# A nanobody against a RelE/StbE family toxin

The surface this nanobody covered was a composite one: a helix near the target's N-terminus, a short helix and loop from the middle of the chain, exposed strand residues, and the C-terminal end. The target was a bacterial mRNA interferase toxin of the RelE/StbE family, from a type II toxin-antitoxin system. All structures and binding outcomes here came from computation, not from experiment.

Target sequence: MKSVHTRQFKKLFDRLPPHIQEIARRKFELFQTNPYHPSFHRRIIQSTAHLPYPHHEFRITREYRATCFMDGDIHVWVFIGSHATFDQTY

Starting nanobody: QVQLQESGGGLVQAGGSLRLSCATSTHTFAVLTMAWFRQAPGKEREFVAVLEAIRGRTDYANSVKNRFTISRDNAKNTVYLQMNSLKPEDTAVYYCAADYFNLEPRRADEYENWGQGTQVTVSS

Modelled complex:
């Protein structure tokens, strides 16, 4: 599965608590084999549905989300953070 | 990398108007947060306006609020800054900046992608 991430995604990842960083890394390994695994609760974010490149929400934990948009078959990761920050952004 | 090119700067009398343009090179323009900053000689680059990609939310520096308007044309991959009621204090080099996502869009150090700048000079 092809993925890239923005510089902002990296900065947000580095701000995560260490135990959340570890969970996210394991979730990213799962993503490489199955980007639609049910545990992600993958969905299009409705506030972006009108865009040519809608954003997709992925659950990392109950309290943390990651988001991307698709450029062809490439996932471009743009956000990772708490659910509260996600709600303020989207 | 997103390449940005500003245009539309020039000399204008106080009270006049200008429209700046910032063209982008990316097919993913519609998901970019686009901002304008300006820098007067001897000063730090200061925030002017931002148009966020996700909700289309706009924000403006207090010094330009109600005089400047940021907008975009997705068909032309271009963001605009309409500047009305210009004052000599608006004299600066204006830069556009872009990123796909930015939680702190008022901060210049949070942007990786910048244009070359366009000079705006407002005479009294």
């Amino acid at each position: 599965m092809k993925s890239v991430h923005t510089r902002q995604f990296k900065k947000l990842f580095d701000r995560l608590p260490p135990h959340i960083q570890e969970i996210a890394r394991r979730k990213f390994e799962l993503f490489q084999t199955n980007p639609y695994h049910p545990s992600f609760h993958r969905r299009i974010i409705q506030s972006t549905a009108h865009l040519p490149y809608p954003h997709h929400e992925f659950r990392i934990t109950r309290e943390y989300r990651a988001t991307c948009f698709m450029d062809g078959d490439i996932h471009v990761w743009v956000f990772i953070g708490s659910h509260a920050t996600f709600d303020q952004t989207y | 990398q997103v390449q940005l090119q500003e245009s539309g700067g020039g000399l204008v009398q106080a009270g006049g108007s200008l429209r700046l343009s910032c063209a982008t090179s990316t097919h993913t323009f519609a998901v970019l947060t686009m901002a304008w900053f300006r820098q007067a000689p001897g000063k730090e680059r200061e925030f002017v306006a931002v148009l966020e990609a996700i909700r289309g939310r706009t924000d403006y520096a207090n010094s330009v609020k109600n005089r400047f308007t940021i907008s975009r044309d997705n068909a032309k991959n271009t963001v605009y800054l309409q500047m009305n009621s210009l004052k000599p204090e608006d004299t600066a080099v204006y830069y556009c900046a872009a990123d796909y996502f930015n939680l702190e869009p008022r901060r210049a150090d949070e942007y990786e992608n910048w244009g070359q700048g366009t000079q705006v000079t407002v005479s009294s």

Residues are numbered sequentially along each chain, not by an antibody scheme. At the start, CDR1 lay against the target's Pro52, Tyr53, Phe69 and Asp71, and CDR2 against its Thr48, His55 and Tyr90. CDR3 stretched from the target's Arg7 and Lys11 across a largely hydrophobic patch that included Val78, Phe79 and Tyr90. Each step was compared with the parent sequence, meaning the best design up to that point.

## The polar edges of CDR3 and CDR2

Step 1 changed the binder's glutamate 110 to aspartate, and predicted binding was improved. Glu110 had formed a salt bridge with the target's Lys11, whereas Asp110 made a backbone hydrogen bond to its Gln8. Exposed salt bridges often contribute little, and the shorter side chain may have let CDR3 settle better against the helix. The mutation entered the parent sequence.

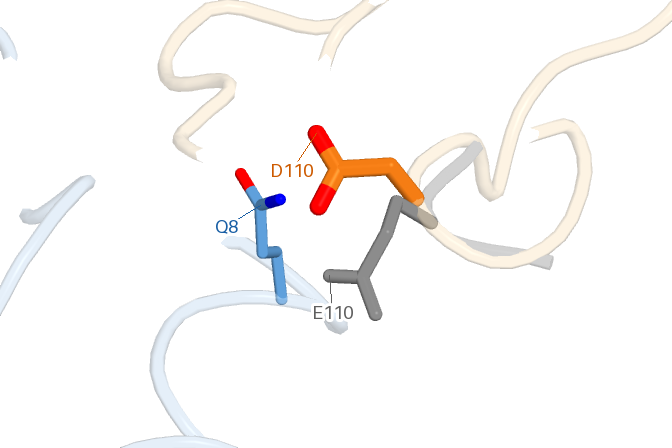
Glutamate 110 to aspartate near the target's Gln8, with the old binder laid onto the new pose, the old side chain in gray, the new one in orange and target residues in blue. The close-ups each come from a single predicted structure, whose polar contacts are dashed; the text follows the consensus of the predictions, so the two can differ.

In step 2, glycine 56 to threonine left predicted binding essentially unchanged. Gly56 had no lasting contact, and Thr56 hydrogen-bonded to the target's His50. A bond at the exposed rim may merely replace one to water. Glycine stayed.

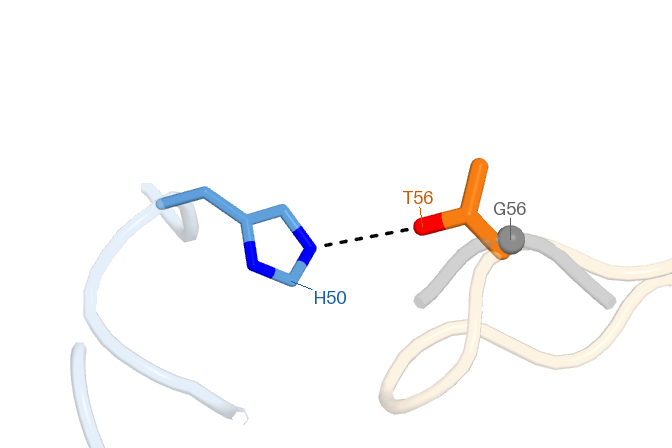
Glycine 56 to threonine, beside the target's His50.

## The Tyr53 patch and the flanking loops

The step 3 variant, valine 31 to leucine, was predicted to bind worse and was dropped. Val31 had packed against the target's Leu51, Tyr53 and Phe69. With leucine the nanobody could not be placed reliably, so there were no new contacts to interpret. A longer hydrophobic side chain may have fitted this patch poorly.

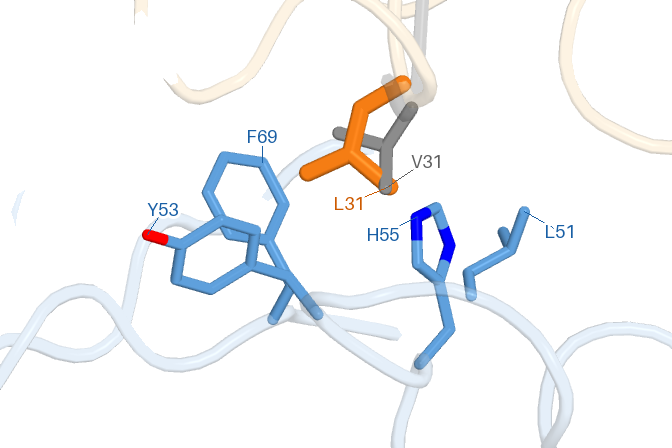
Valine 31 to leucine, with the target's Leu51, Tyr53, His55 and Phe69.

Step 4, aspartate 110 to tyrosine, was computed to be strongly unfavorable. The backbone bond to the target's Gln8 gave way to an uncertain binding mode. Since both acids had been accommodated here, the ring's bulk or the loss of charge was a plausible cause. Aspartate remained.

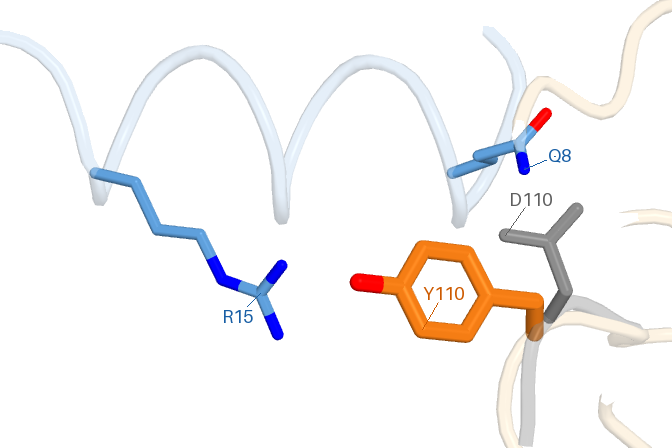
Aspartate 110 to tyrosine near the target's Gln8 and Arg15, with the variant laid onto the earlier design's pose.

With arginine 55 to asparagine, in step 5, predicted binding was reduced. Arg55 had only grazed the target's Ser47 and Tyr90 in the parent sequence, yet its replacement left no dependable model of the complex. Such faint contacts did not explain the loss. Arginine was retained.

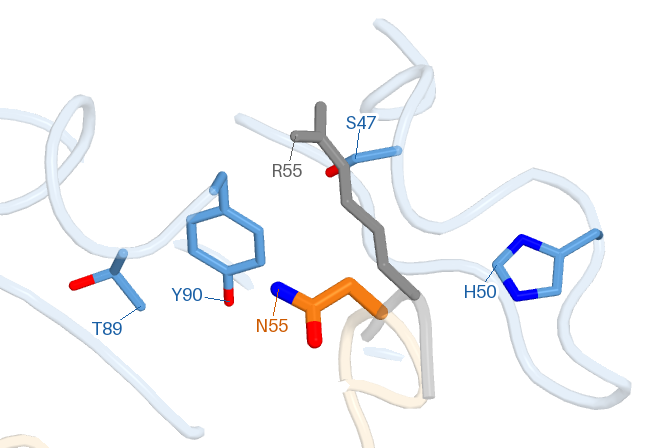
Arginine 55 to asparagine, with the target's Ser47, His50, Thr89 and Tyr90.

Step 6 combined arginine 55 to proline, leucine 103 to histidine and aspartate 109 to glutamate, and was far inferior by the score. Leu103 had rested on the target's Thr85, while Arg55 had brushed its Ser47 and Tyr90, and Asp109 its Lys11. The variant had no convincing placement. Proline could have strained CDR2, or histidine spoiled a nonpolar contact, but the causes were inseparable. None was kept.

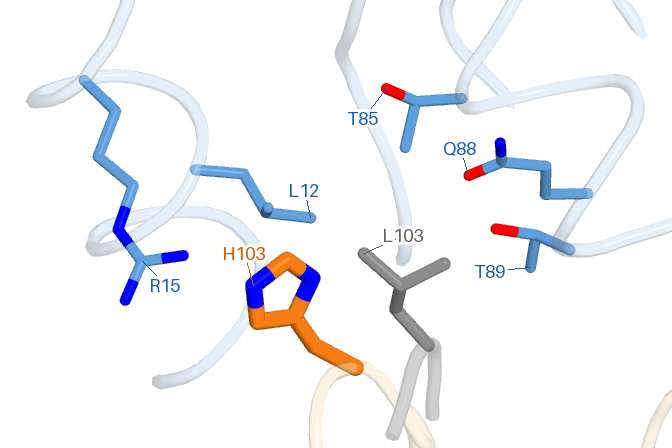
Leucine 103 to histidine, with the target's Leu12, Arg15, Thr85, Gln88 and Thr89.

Step 7 took valine 31 to tryptophan, which was predicted to bind far worse and was discarded. Valine's packing on the target's Leu51, Tyr53 and Phe69 again gave way to an unresolved pose. The penalty had grown from leucine to tryptophan, suggesting limited room for hydrophobic bulk.

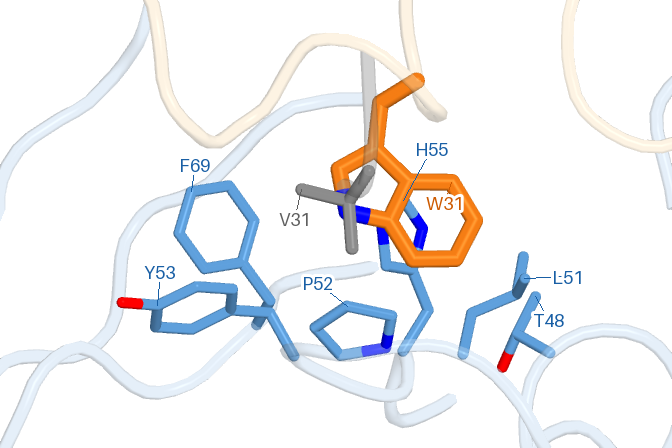
Valine 31 to tryptophan, with the target's Leu51, Pro52, Tyr53, His55 and Phe69.

## The hydrophobic patch under CDR3 and its neighbors

Step 8 introduced valine 31 to aspartate, phenylalanine 101 to isoleucine and asparagine 102 to threonine, and the combination was superior by the score. Asp31 still packed on the target's Leu51 and Tyr53, and traded the Phe69 contact for a hydrogen bond to the Tyr53 backbone. Ile101 kept phenylalanine's hold on the target's Val78, Phe79, Thr89 and Tyr90, giving up Gln8 and Leu12. Asn102 had scarcely reached the target's Gln8, and Thr102 had no persistent partner. The new hydrogen bond was an attractive explanation, but no mutation could be credited alone. All three joined the parent sequence.

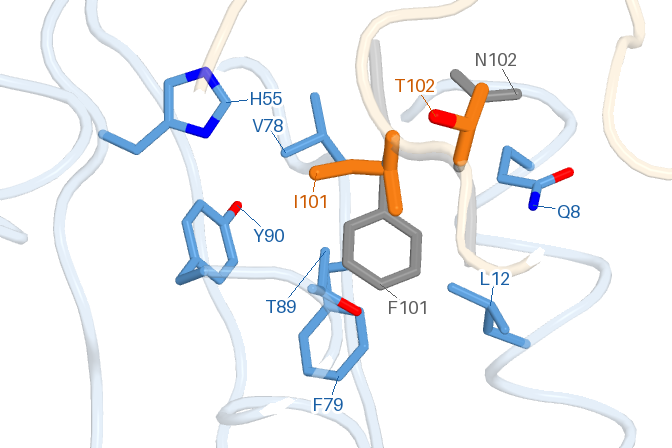
Phenylalanine 101 to isoleucine and asparagine 102 to threonine, with the target's Gln8, Leu12, Val78, Phe79, Thr89 and Tyr90.

Isoleucine 101 to threonine, in step 9, made no real difference to predicted binding. Thr101 kept packing on the target's Val78, Thr89 and Tyr90, lost Phe79, and gained side-chain and backbone hydrogen bonds to Gln8. Elsewhere, the binder's His27 came off the target's Tyr53. Threonine is beta-branched like isoleucine, and its polar gains apparently offset the lost packing. Isoleucine stayed.

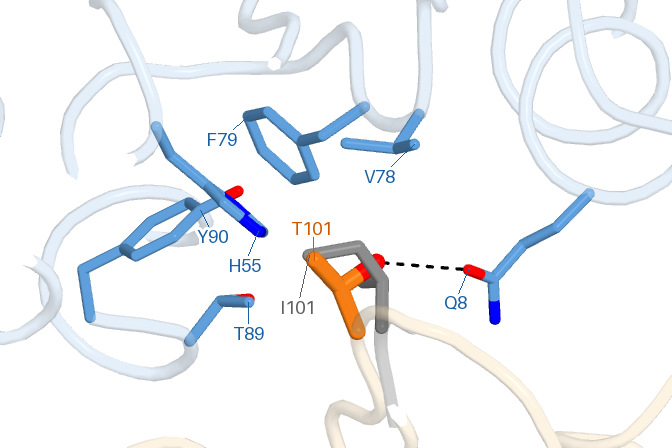
Isoleucine 101 to threonine, with the target's Gln8, Val78, Phe79, Thr89 and Tyr90.

For step 10, isoleucine 54 to glutamine, isoleucine 101 to asparagine and leucine 103 to isoleucine, predicted binding was sharply reduced. Gln54 kept the target's Thr48 and Tyr90, lost Ser47 and added a backbone hydrogen bond to His50. Ile103 reached the target's Leu12 as well as Thr85. Asn101 gained a backbone bond to the target's Gln8 and held Thr89 and Tyr90, but left both Val78 and Phe79. Placing polar amides on nonpolar surface probably cost more than the new bonds returned, though no mutation was isolated. The set was rejected.

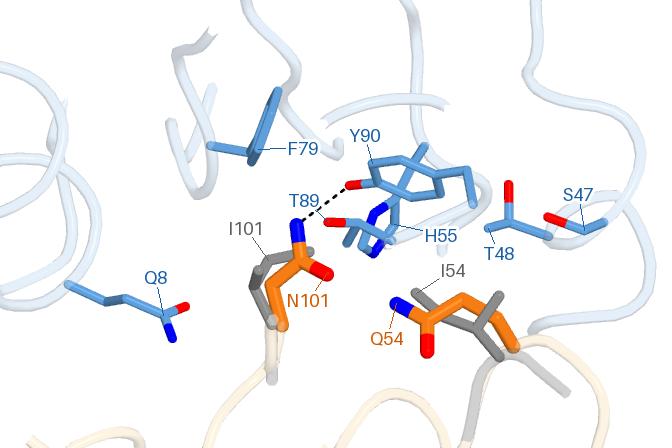
Isoleucine 101 to asparagine and isoleucine 54 to glutamine, with the target's Gln8, Ser47, Thr48, Phe79, Thr89 and Tyr90.

Step 11 made three mutations, aspartate 31 to glycine, arginine 55 to tryptophan and isoleucine 101 to arginine, which together were computed to be highly unfavorable. No trustworthy pose emerged. The variant had removed Asp31 from the target's Leu51 and Tyr53, replaced an Arg55 then bonded to the target's Thr89 backbone, and put a charge where isoleucine had covered the hydrophobic patch. Any of these might have sufficed, and none was carried forward.

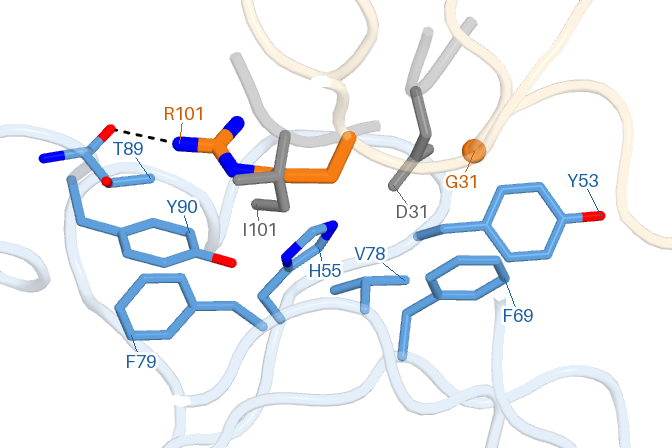
Isoleucine 101 to arginine and aspartate 31 to glycine, with the target's Tyr53, His55, Val78, Phe79 and Tyr90.

## The rim near the target's Pro52, Gln8 and His50

In step 12, alanine 30 to glycine was computed to be favorable. Ala30 had packed on the target's Pro52, whereas Gly30 only skimmed Leu51 and Pro52. Next door, however, the binder's Asp31 gained a hydrogen bond to the target's His55. Removing the methyl group may have given CDR1 the room or flexibility to position that aspartate. Glycine was adopted.

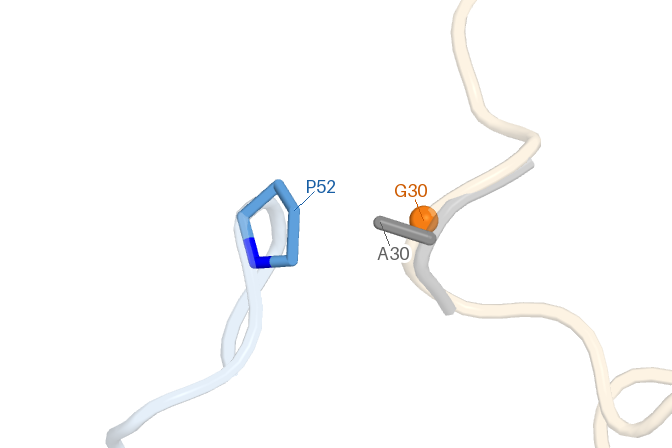
Alanine 30 to glycine, beside the target's Pro52.

The step 13 variant, glutamate 112 to glutamine, was predicted to bind better and became the parent sequence. Gln112 preserved the backbone hydrogen bond to the target's Arg7 and the packing on Arg7 and Gln8. It lost the salt bridge and packing with Lys11 but hydrogen-bonded to Gln8, while the binder's Asp99 stopped packing on that residue. An amide can donate as well as accept hydrogen bonds, which may have suited this spot. As in step 1, a salt bridge to the target's Lys11 was dispensable.

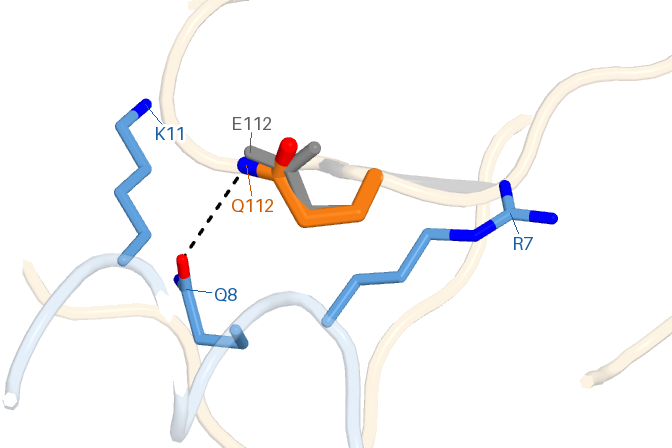
Glutamate 112 to glutamine, with the target's Arg7, Gln8 and Lys11.

Step 14 revisited glycine 56 to threonine, and predicted binding was again about the same. Where glycine had no regular partner, threonine now packed on the target's His50, and the binder's Asp99 regained Gln8. Against that, the binder's His27 and Ile54 lost their packing on Tyr53 and Ser47, respectively, and its Gln112 lost the bond to Gln8. The shifts seemingly cancelled, and glycine stayed.

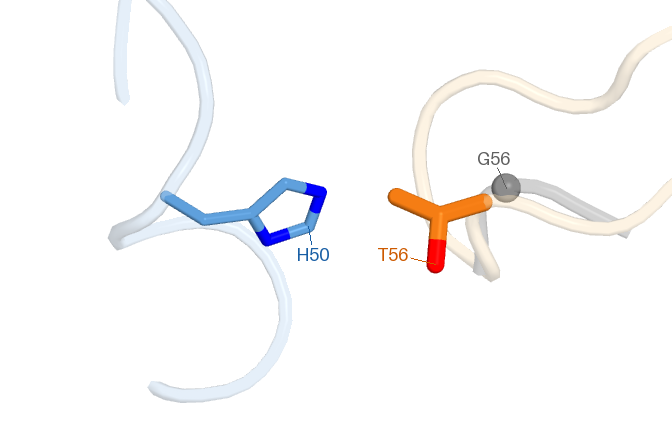
Glycine 56 to threonine in the updated parent sequence, beside the target's His50.

Glutamate 52 to leucine, in step 15, was level with the parent sequence by the score and was not taken up. Neither side chain engaged the target consistently, which probably explained the indifference. The binder's Arg55 moved its hydrogen bond from the target's Thr89 backbone to that of Tyr90, its Leu103 picked up Leu12, and its His27 left Tyr53.

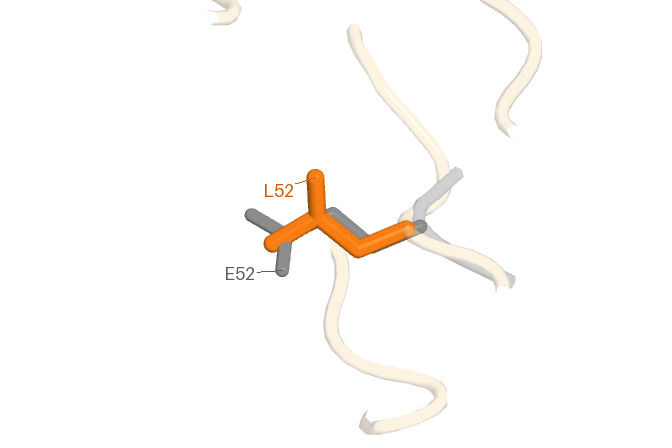
Glutamate 52 to leucine, with no target residue close enough to be drawn.

## CDR1 along the target's Pro52 and Tyr53

Step 16, threonine 28 to isoleucine, was much inferior by the score. Ile28 kept threonine's packing on the target's Tyr53 and Phe69 and extended to Asp71. Meanwhile the binder's His27 lost its packing on Asp71, and its Gln112 the hydrogen bond to Gln8. The larger nonpolar group may have crowded His27 and shielded the target's carboxylate from water. Threonine was retained.

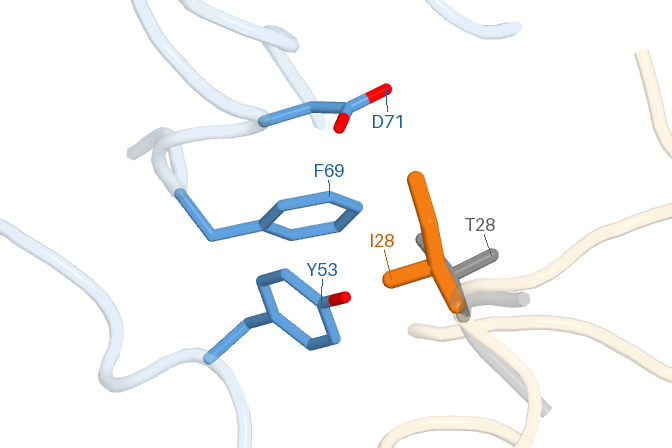
Threonine 28 to isoleucine, with the target's Tyr53, Phe69 and Asp71.

With aspartate 31 to serine, in step 17, predicted binding was greatly reduced. Ser31 still hydrogen-bonded to the target's His55, but lost the Tyr53 backbone bond and the packing on Leu51 and Tyr53. CDR2 loosened too: Ile54 lost the target's Ser47 and its backbone bond to His50, and Arg55 its bond to the Thr89 backbone. Serine was probably too short to do all of aspartate's work. Aspartate stayed.

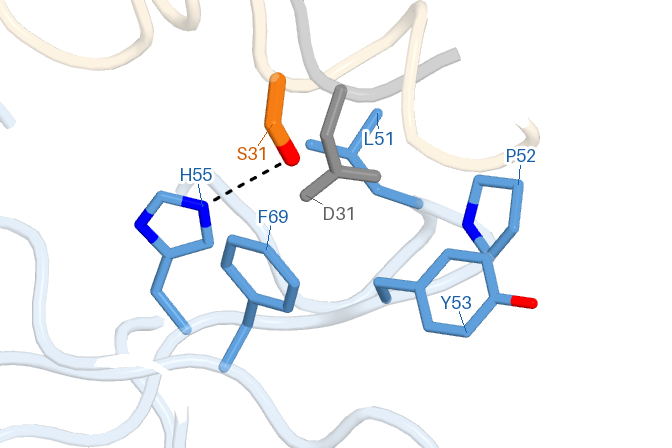
Aspartate 31 to serine, with the target's Leu51, Pro52, Tyr53, His55 and Phe69.

Step 18 changed glycine 30 to asparagine, which was predicted to bind much worse and was dropped. Asn30 packed on the target's Pro52, which glycine had only skimmed, and the binder's Asp31 lost its bond to the target's His55. Alanine had shown the same pattern, suggesting that a side chain here held CDR1 away from its best position.

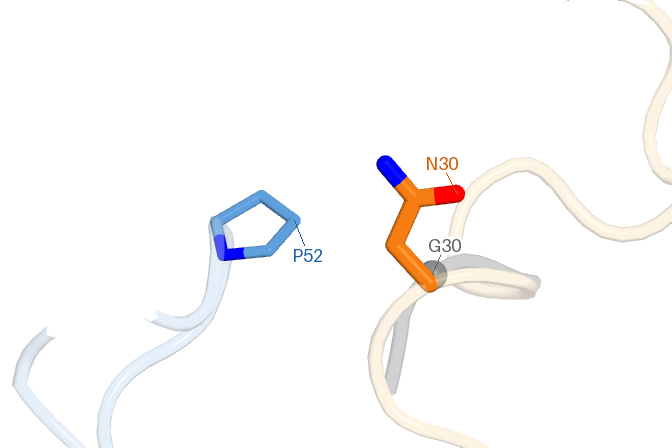
Glycine 30 to asparagine, beside the target's Pro52.

## The interface as a whole

The best design was the one from step 13, carrying Gly30, Asp31, Ile101, Thr102, Asp110 and Gln112. It was predicted to bind far better than the starting nanobody, and its interface was modelled with confidence.

Final nanobody: QVQLQESGGGLVQAGGSLRLSCATSTHTFGDLTMAWFRQAPGKEREFVAVLEAIRGRTDYANSVKNRFTISRDNAKNTVYLQMNSLKPEDTAVYYCAADYITLEPRRADDYQNWGQGTQVTVSS

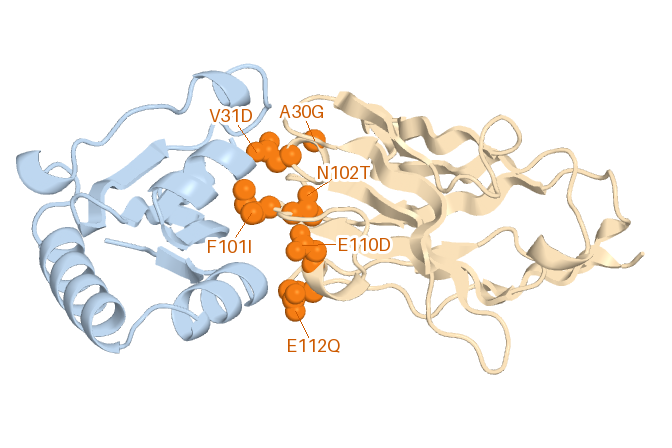
The whole final complex, with the target in pale blue, the binder in pale orange and side chains that differ from the start as orange spheres.

In CDR1, the predictions favored aspartate at 31, packing on the target's Leu51 and Tyr53 and bonding to the Tyr53 backbone and His55. They preferred glycine at 30 and threonine at 28, with the binder's His27 bonded to the target's Asp71. Larger side chains at 28 and 30 were disfavored, as were leucine, tryptophan and serine at 31.

Over the target's Val78, Phe79, Thr89 and Tyr90, the predictions favored a compact, branched residue at 101, either isoleucine or threonine. The binder's Ile54, Tyr100 and Leu103 completed the nonpolar cover, though none was varied alone. Arginine was preferred at 55, while the substitutions tried at 52 and 56 offered nothing.

Along the target's Arg7 and Gln8, the predictions favored aspartate at 110 and glutamine at 112, with hydrogen bonds to the helix rather than salt bridges to Lys11, and disfavored tyrosine at 110. Overall, they rewarded modestly sized side chains that preserved their neighbors' contacts, and gave little for simply touching more of the target.